A nanobody against enterobactin synthase component D

The target is enterobactin synthase component D, a bacterial enzyme involved in making the iron scavenger enterobactin.

Target sequence: MQIDSPIPRNPDTREPLWPDGVVGSITHSGKWAVAVVASVSEIAAIGIDVEQIKRSINPGIARLVCTEDETAWLESLDSAQADLGLKAIFSAKESIYKCLFPRCRVPLTFQDATIALLPDWNGFHFQLHCLCPPLIIEQEARLEGVLRLSRQTILSGVFIKSMKSTG

Starting nanobody: QVQLVESGGGLVQAGGSLRLSCAASGSIAGFYAMGWYRQAPGKQRELVAAILRNGKLFYADSVKGRFTLSRDNAKNTVYLQMNSLKPEDTAVYYCNVWLRDDYWGQGTQVTVSS

In silico complex, binder last:
């Protein structure tokens, strides 16, 4: 990838400041780095996240990240799947935050969303427990995301398509 | 690279108070959570109190109402005020910063005698 100049970042939040007409998201974990960009004419907002499957998780993360429904679901899984599920839920919530925060400026917490993974773990649906972000309403967005697991990583993404002005 | 230094532990009688502090060196910009864990002998390390990147505070049910977490952003320091201490609070207390990786202090012993 060739970059003509550095992408500036908001000094307070550290989020990337994209050129006019562009949306994007950057994520990294360990030695992995991923970036995505799109035209705002096609994609109104996007967020991505990558997590390492084998990275150790401190014992408090589940309490900080998961809602009661998610905790119950994780408890229904064996220990290996529960660890993977926790990382998938965290990654999904990071993608949601990155997608919605730049436009909505709502103070989102981990508890403001509940994630439900699809049975094959290749995607997820989510519920928002805060005021519905205007972007969701304006674009009639579906509350869903994609998930991809490899042997080493979990990659998640949420995007909101731009509505056509005529139709 | 982040280094964490805890202080303020010690021996105290039940009902007493202690204040723990944790100073972070290095950049902690972009942290997800910062706070305190504790570990009693033979037990798993457990979350005691944390502040999230959006400022929300979490407390373990066993300490809620007795412990108060506060942060001095100018000094990159968090404090845990522990009041109405019980023998069950006896543990090594660890400062933690969750910044994608976890950074831990070396721990400070808190002992509450009955």

Numbering runs sequentially along each chain, without an antibody scheme. The target site combines helical residues, including I61, L64, V65, F90, E94, Y97 and F110, with loops spanning R55 to N58 and P107 to T109. None of these binders has been made or assayed, so all structures and outcomes are computed. Each variant mutates one binder residue in the reference, the best design so far.

1. D101→E lengthens a CDR3 aspartate that forms a salt bridge with target R55. The variant is predicted to bind about as tightly as the reference, and D101 stays. The glutamate only grazes R55, which suggests that the exact geometry of the bridge matters little.

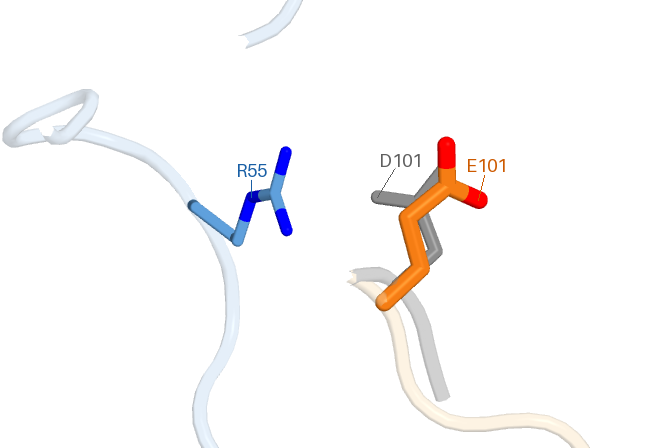
D101→E beside target R55, with the old side chain gray, the new one orange and target residues blue. Throughout, dashed lines are the polar contacts of just the one model drawn; the description keeps to bonds found in a majority of the models.

2. N96→T places a branched side chain at the base of CDR3, where asparagine only brushes target N58. The predicted call is far worse, and the mutation is dropped. No reliable binding pose emerges. So faint a contact cannot explain this, but the asparagine may help shape the loop.

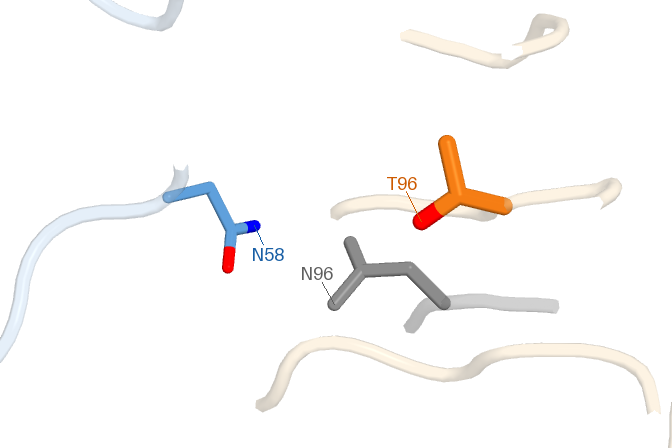
N96→T beside target N58.

3. D102→E extends a CDR3 aspartate that hydrogen-bonds to target N58 and rests against it. Predicted affinity increases, and this variant becomes the reference. The glutamate keeps those contacts, adds a hydrogen bond to the N58 backbone and reaches target I61. The extra methylene probably supplies the necessary reach without giving up the carboxylate.

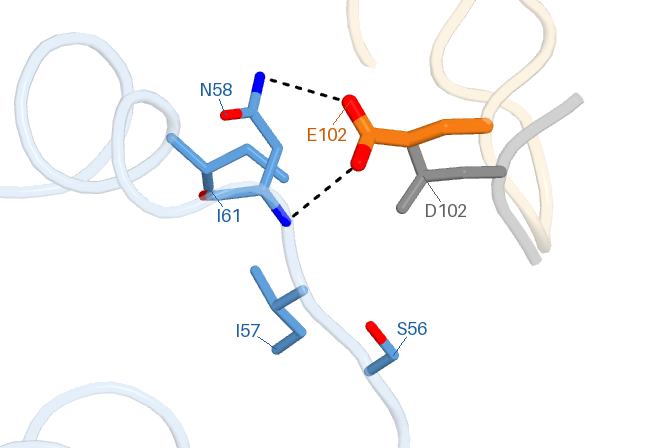
D102→E with target S56, I57, N58 and I61.

4. N54→F puts a ring in CDR2, where asparagine hydrogen-bonds to the backbone of target P107 and L108 and touches T109. This binder is a stronger predicted hit and becomes the reference. The phenylalanine lies against target Y97 and P107, while binder L52 gains contact with target F110. Covering these nonpolar surfaces apparently outweighs the lost hydrogen bonds.

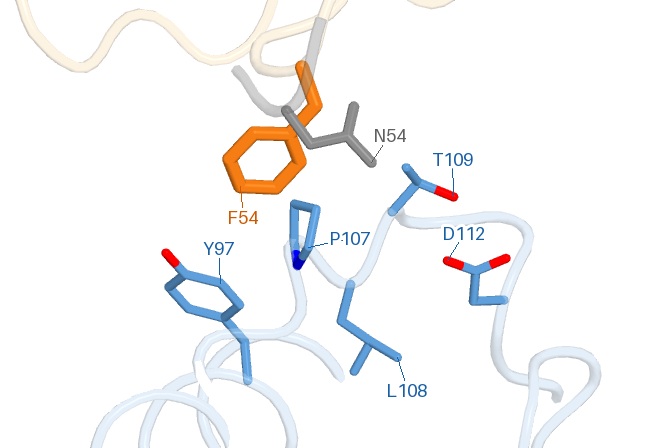
N54→F with target Y97, P107, L108, T109 and D112.

5. Y32→F removes the hydroxyl from a CDR1 ring lying against target F90 and E94. The modelled complex is about as tight as the reference's, so Y32 remains. Phenylalanine keeps both contacts and adds target F110, suggesting that the hydroxyl is dispensable. Elsewhere, binder R100 forms salt bridges with target D49 and E51 but approaches the similarly charged K98.

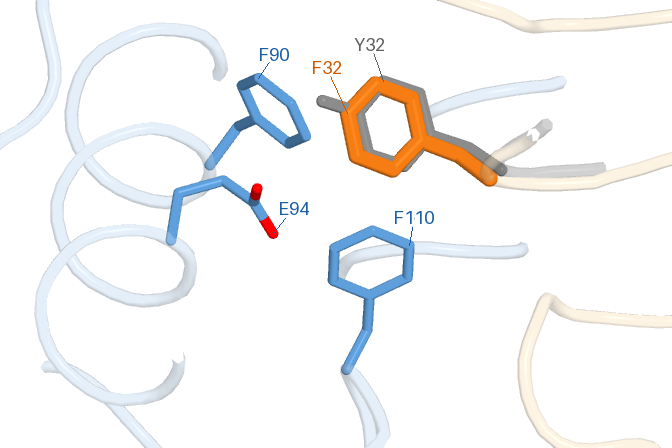
Y32→F with target F90, E94 and F110.

6. L52→E introduces a charge in place of a CDR2 leucine that contacts target L64 and F110. The prediction shows no real difference, and L52 is kept. The glutamate makes only glancing contact with L64, T109 and F110. The leucine's packing may therefore contribute less than its hydrophobic surroundings suggest.

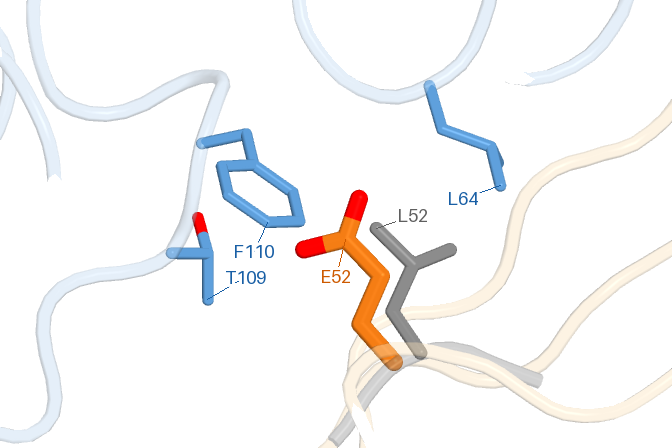
L52→E with target L64, T109 and F110.

7. K56→R swaps one basic residue for another in CDR2, where lysine scarcely reaches target Q111. Expected affinity is maintained, and the reference is unchanged. Arginine settles against Q111 and forms a salt bridge with target D112. Such a pair at the edge of the site may gain little over contact with water.

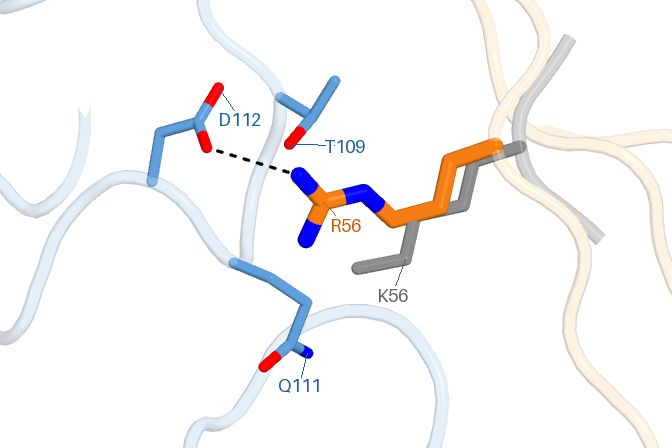
K56→R with target T109, Q111 and D112.

8. N96→S tries a smaller polar residue in place of the CDR3 asparagine that brushes target N58. The result is a weaker predicted hit and is set aside. Serine has no lasting target contact, and binder E102 loses its hydrogen bond to the N58 backbone. Together with the threonine result, this suggests that N96 helps position CDR3 in a way neither hydroxyl side chain can.

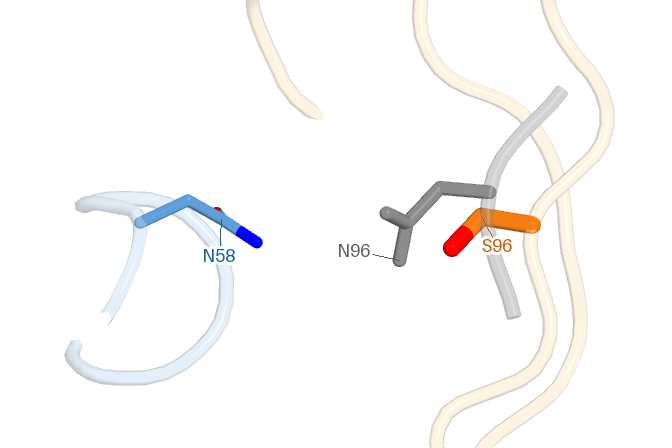
N96→S beside target N58.

9. D101→L replaces the CDR3 aspartate paired with target R55 by an uncharged residue of similar shape. The variant is predicted to bind less tightly, so D101 stays. Leucine only grazes R55, but the same was true of glutamate, which carried no penalty. The likely distinction is negative charge, which can attract R55 even without a close salt bridge.

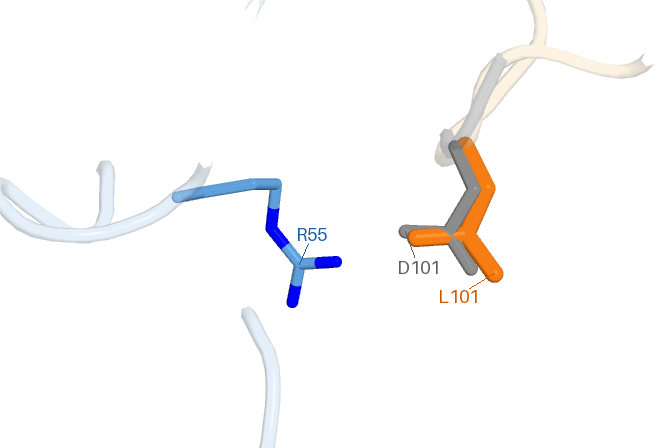
D101→L beside target R55.

10. Y32→E exchanges the CDR1 ring against target F90 and E94 for a carboxylate. The computed call is far worse, and the mutation is discarded. Glutamate still touches F90 but sits near the negative E94. Binder F54 picks up target F101, while L52 loses target F110 and E102 loses its bond to the N58 backbone. Since phenylalanine was tolerated, charge repulsion and loss of the ring are both plausible causes.

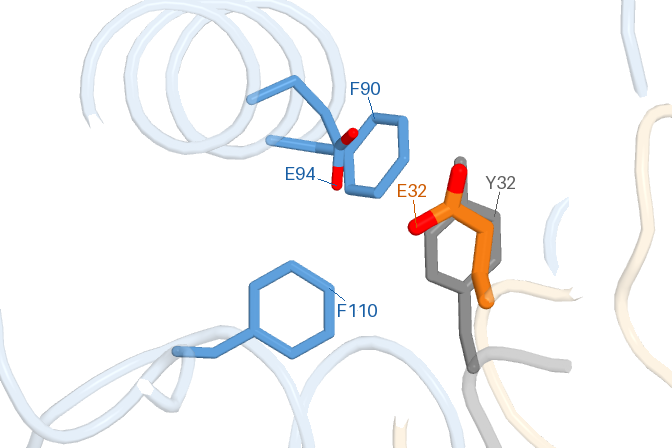
Y32→E with target F90, E94 and F110.

11. R100→G removes a CDR3 side chain that, in the current reference, only skims target H28 and R55. Predicted affinity rises, and the variant becomes the reference. Glycine hydrogen-bonds to R55 through its own backbone, although binder Y37 loses contact with target G60. Removing a positive charge near R55 may help, as may glycine's freedom to adopt unusual backbone angles.

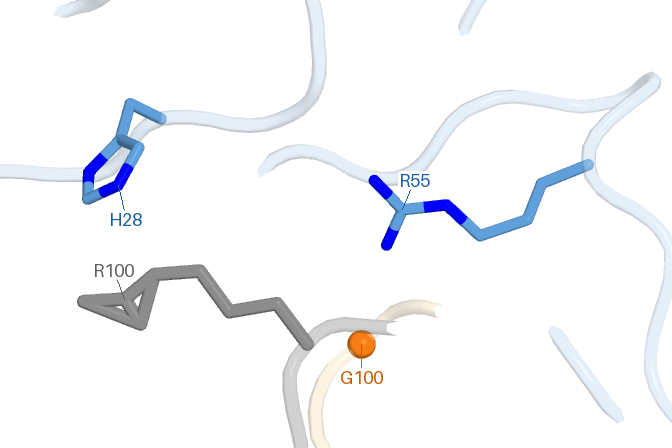
R100→G with target H28 and R55.

12. G100→S adds a small side chain to that glycine, whose backbone bonds to target R55. This binder is expected to be a weaker hit, and G100 is retained. Serine makes the same backbone bond, so the contacts do not explain the difference. With both serine and arginine trailing glycine, the loop probably benefits from flexibility or from having no side chain to accommodate.

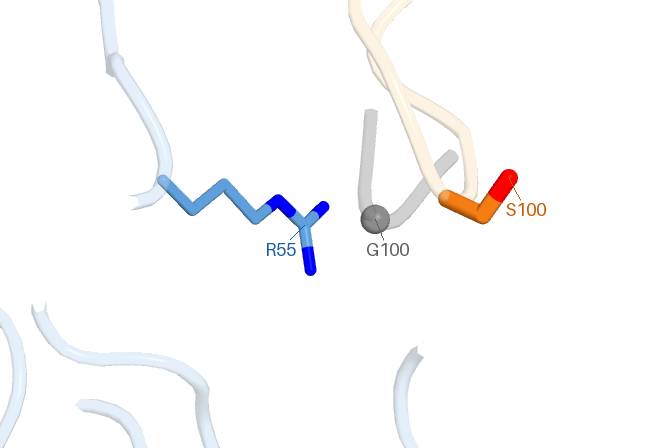
G100→S beside target R55.

13. R53→I replaces a CDR2 arginine that forms a salt bridge with target E94 and lies against F110. The modelled complex is much weaker, so R53 stays. Isoleucine just reaches target T109, and binder A50 and L52 lose contact with target L64 and F110, respectively. New contacts from binder Y32 to E94 and Y37 to G60 do not compensate. Arginine's charge and length probably anchor CDR2 together.

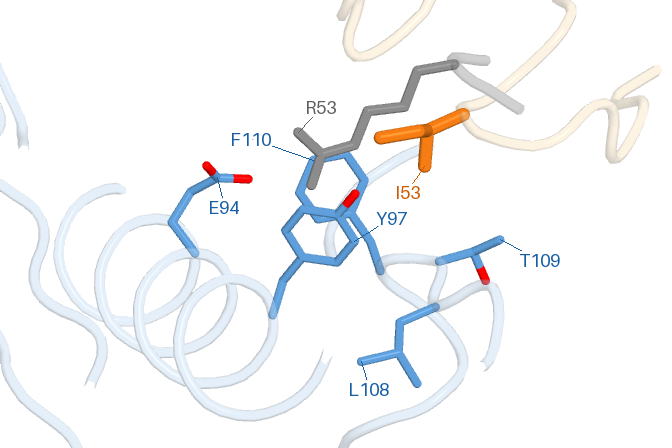
R53→I with target E94, Y97, L108, T109 and F110.

14. A33→D enlarges and charges a CDR1 alanine that lightly touches target L64. The predicted verdict is far worse, and the mutation goes no further. The variant has no dependable pose from which to read contacts. A reasonable inference is that a carboxylate is crowded here, or cut off from water beside the hydrophobic target surface.

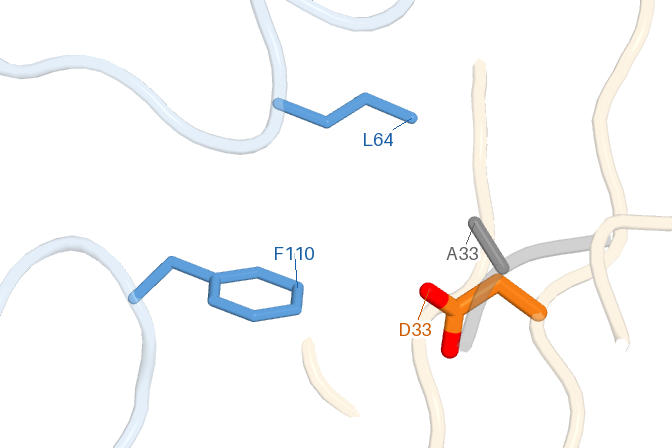
A33→D near target L64 and F110, with the variant laid onto the earlier design's pose.

15. W98→H shrinks the CDR3 ring that nestles among target I61, V65, F90 and F110. Computed affinity falls sharply, and W98 is kept. The variant cannot be placed on the target with confidence. Histidine is smaller and more polar than tryptophan, and probably cannot fill this hydrophobic patch.

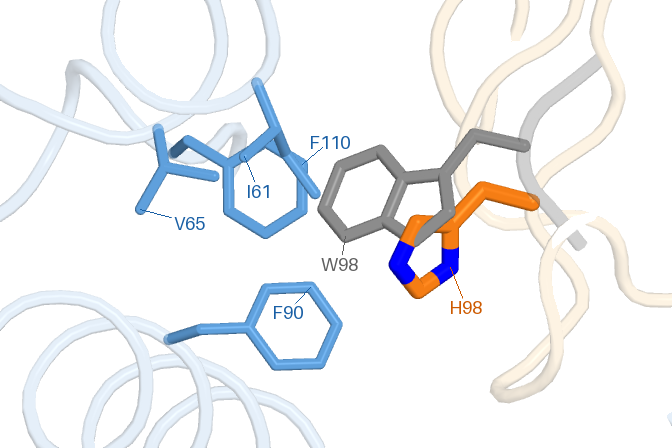
W98→H with target I61, V65, F90 and F110.

16. E102→V puts a short, nonpolar residue in place of the CDR3 glutamate that touches target I61 and bonds to the side chain and backbone of N58. It is a much weaker predicted hit, so E102 remains. Valine touches N58 without hydrogen bonding, while binder Y37 loses its packing against N58 and R53 its contact with target F110. Given that aspartate also trailed glutamate, this position seems to need both reach and a hydrogen-bond acceptor.

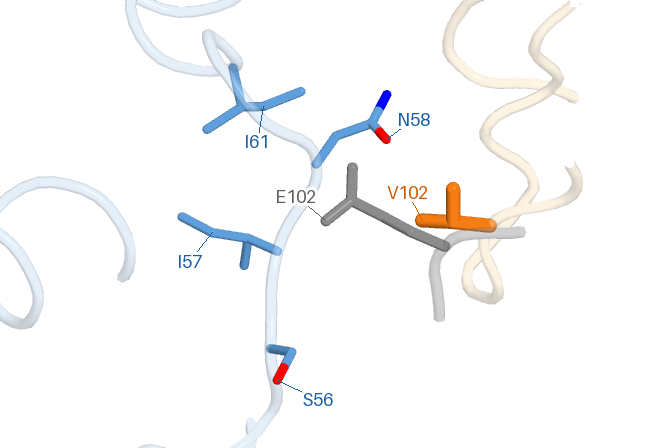
E102→V with target S56, I57, N58 and I61.

The best design overall carries D102→E, N54→F and R100→G. It is predicted to bind far better than the starting nanobody, and its interface is modelled with confidence.

Final nanobody: QVQLVESGGGLVQAGGSLRLSCAASGSIAGFYAMGWYRQAPGKQRELVAAILRFGKLFYADSVKGRFTLSRDNAKNTVYLQMNSLKPEDTAVYYCNVWLGDEYWGQGTQVTVSS

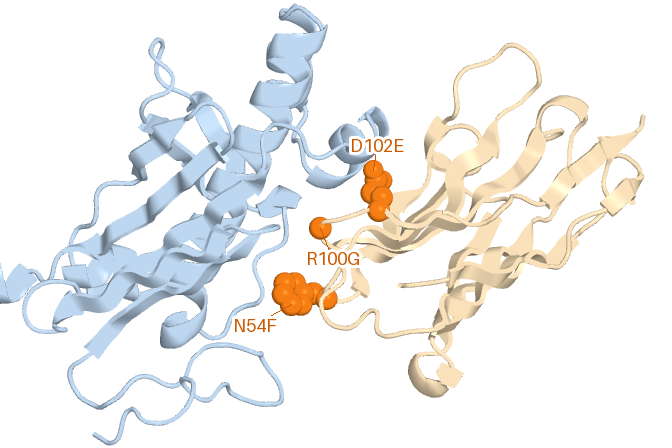
The whole final complex, with the target pale blue, the binder pale orange and side chains that differ from the start as orange spheres.

For this target, the predictions favor a hydrophobic center held by well-placed polar contacts. Binder position 98 calls for a large aromatic against target I61, V65, F90 and F110. Position 32 accepts tyrosine or phenylalanine beside target F90, and position 54 prefers phenylalanine to asparagine against target Y97 and P107. Around these, the models favor binder R53 paired with target E94, E102 reaching target N58, an acidic residue at 101 near target R55, and glycine at 100. Binder N96 and A33 are best preserved despite their slight contacts, whereas positions 52 and 56 tolerate the mutations tried. The changes to avoid, according to the predictions, are acids at binder 32 or 33, a smaller polar ring at 98, serine or threonine at 96, a side chain at 100, and nonpolar replacements at 53, 101 or 102.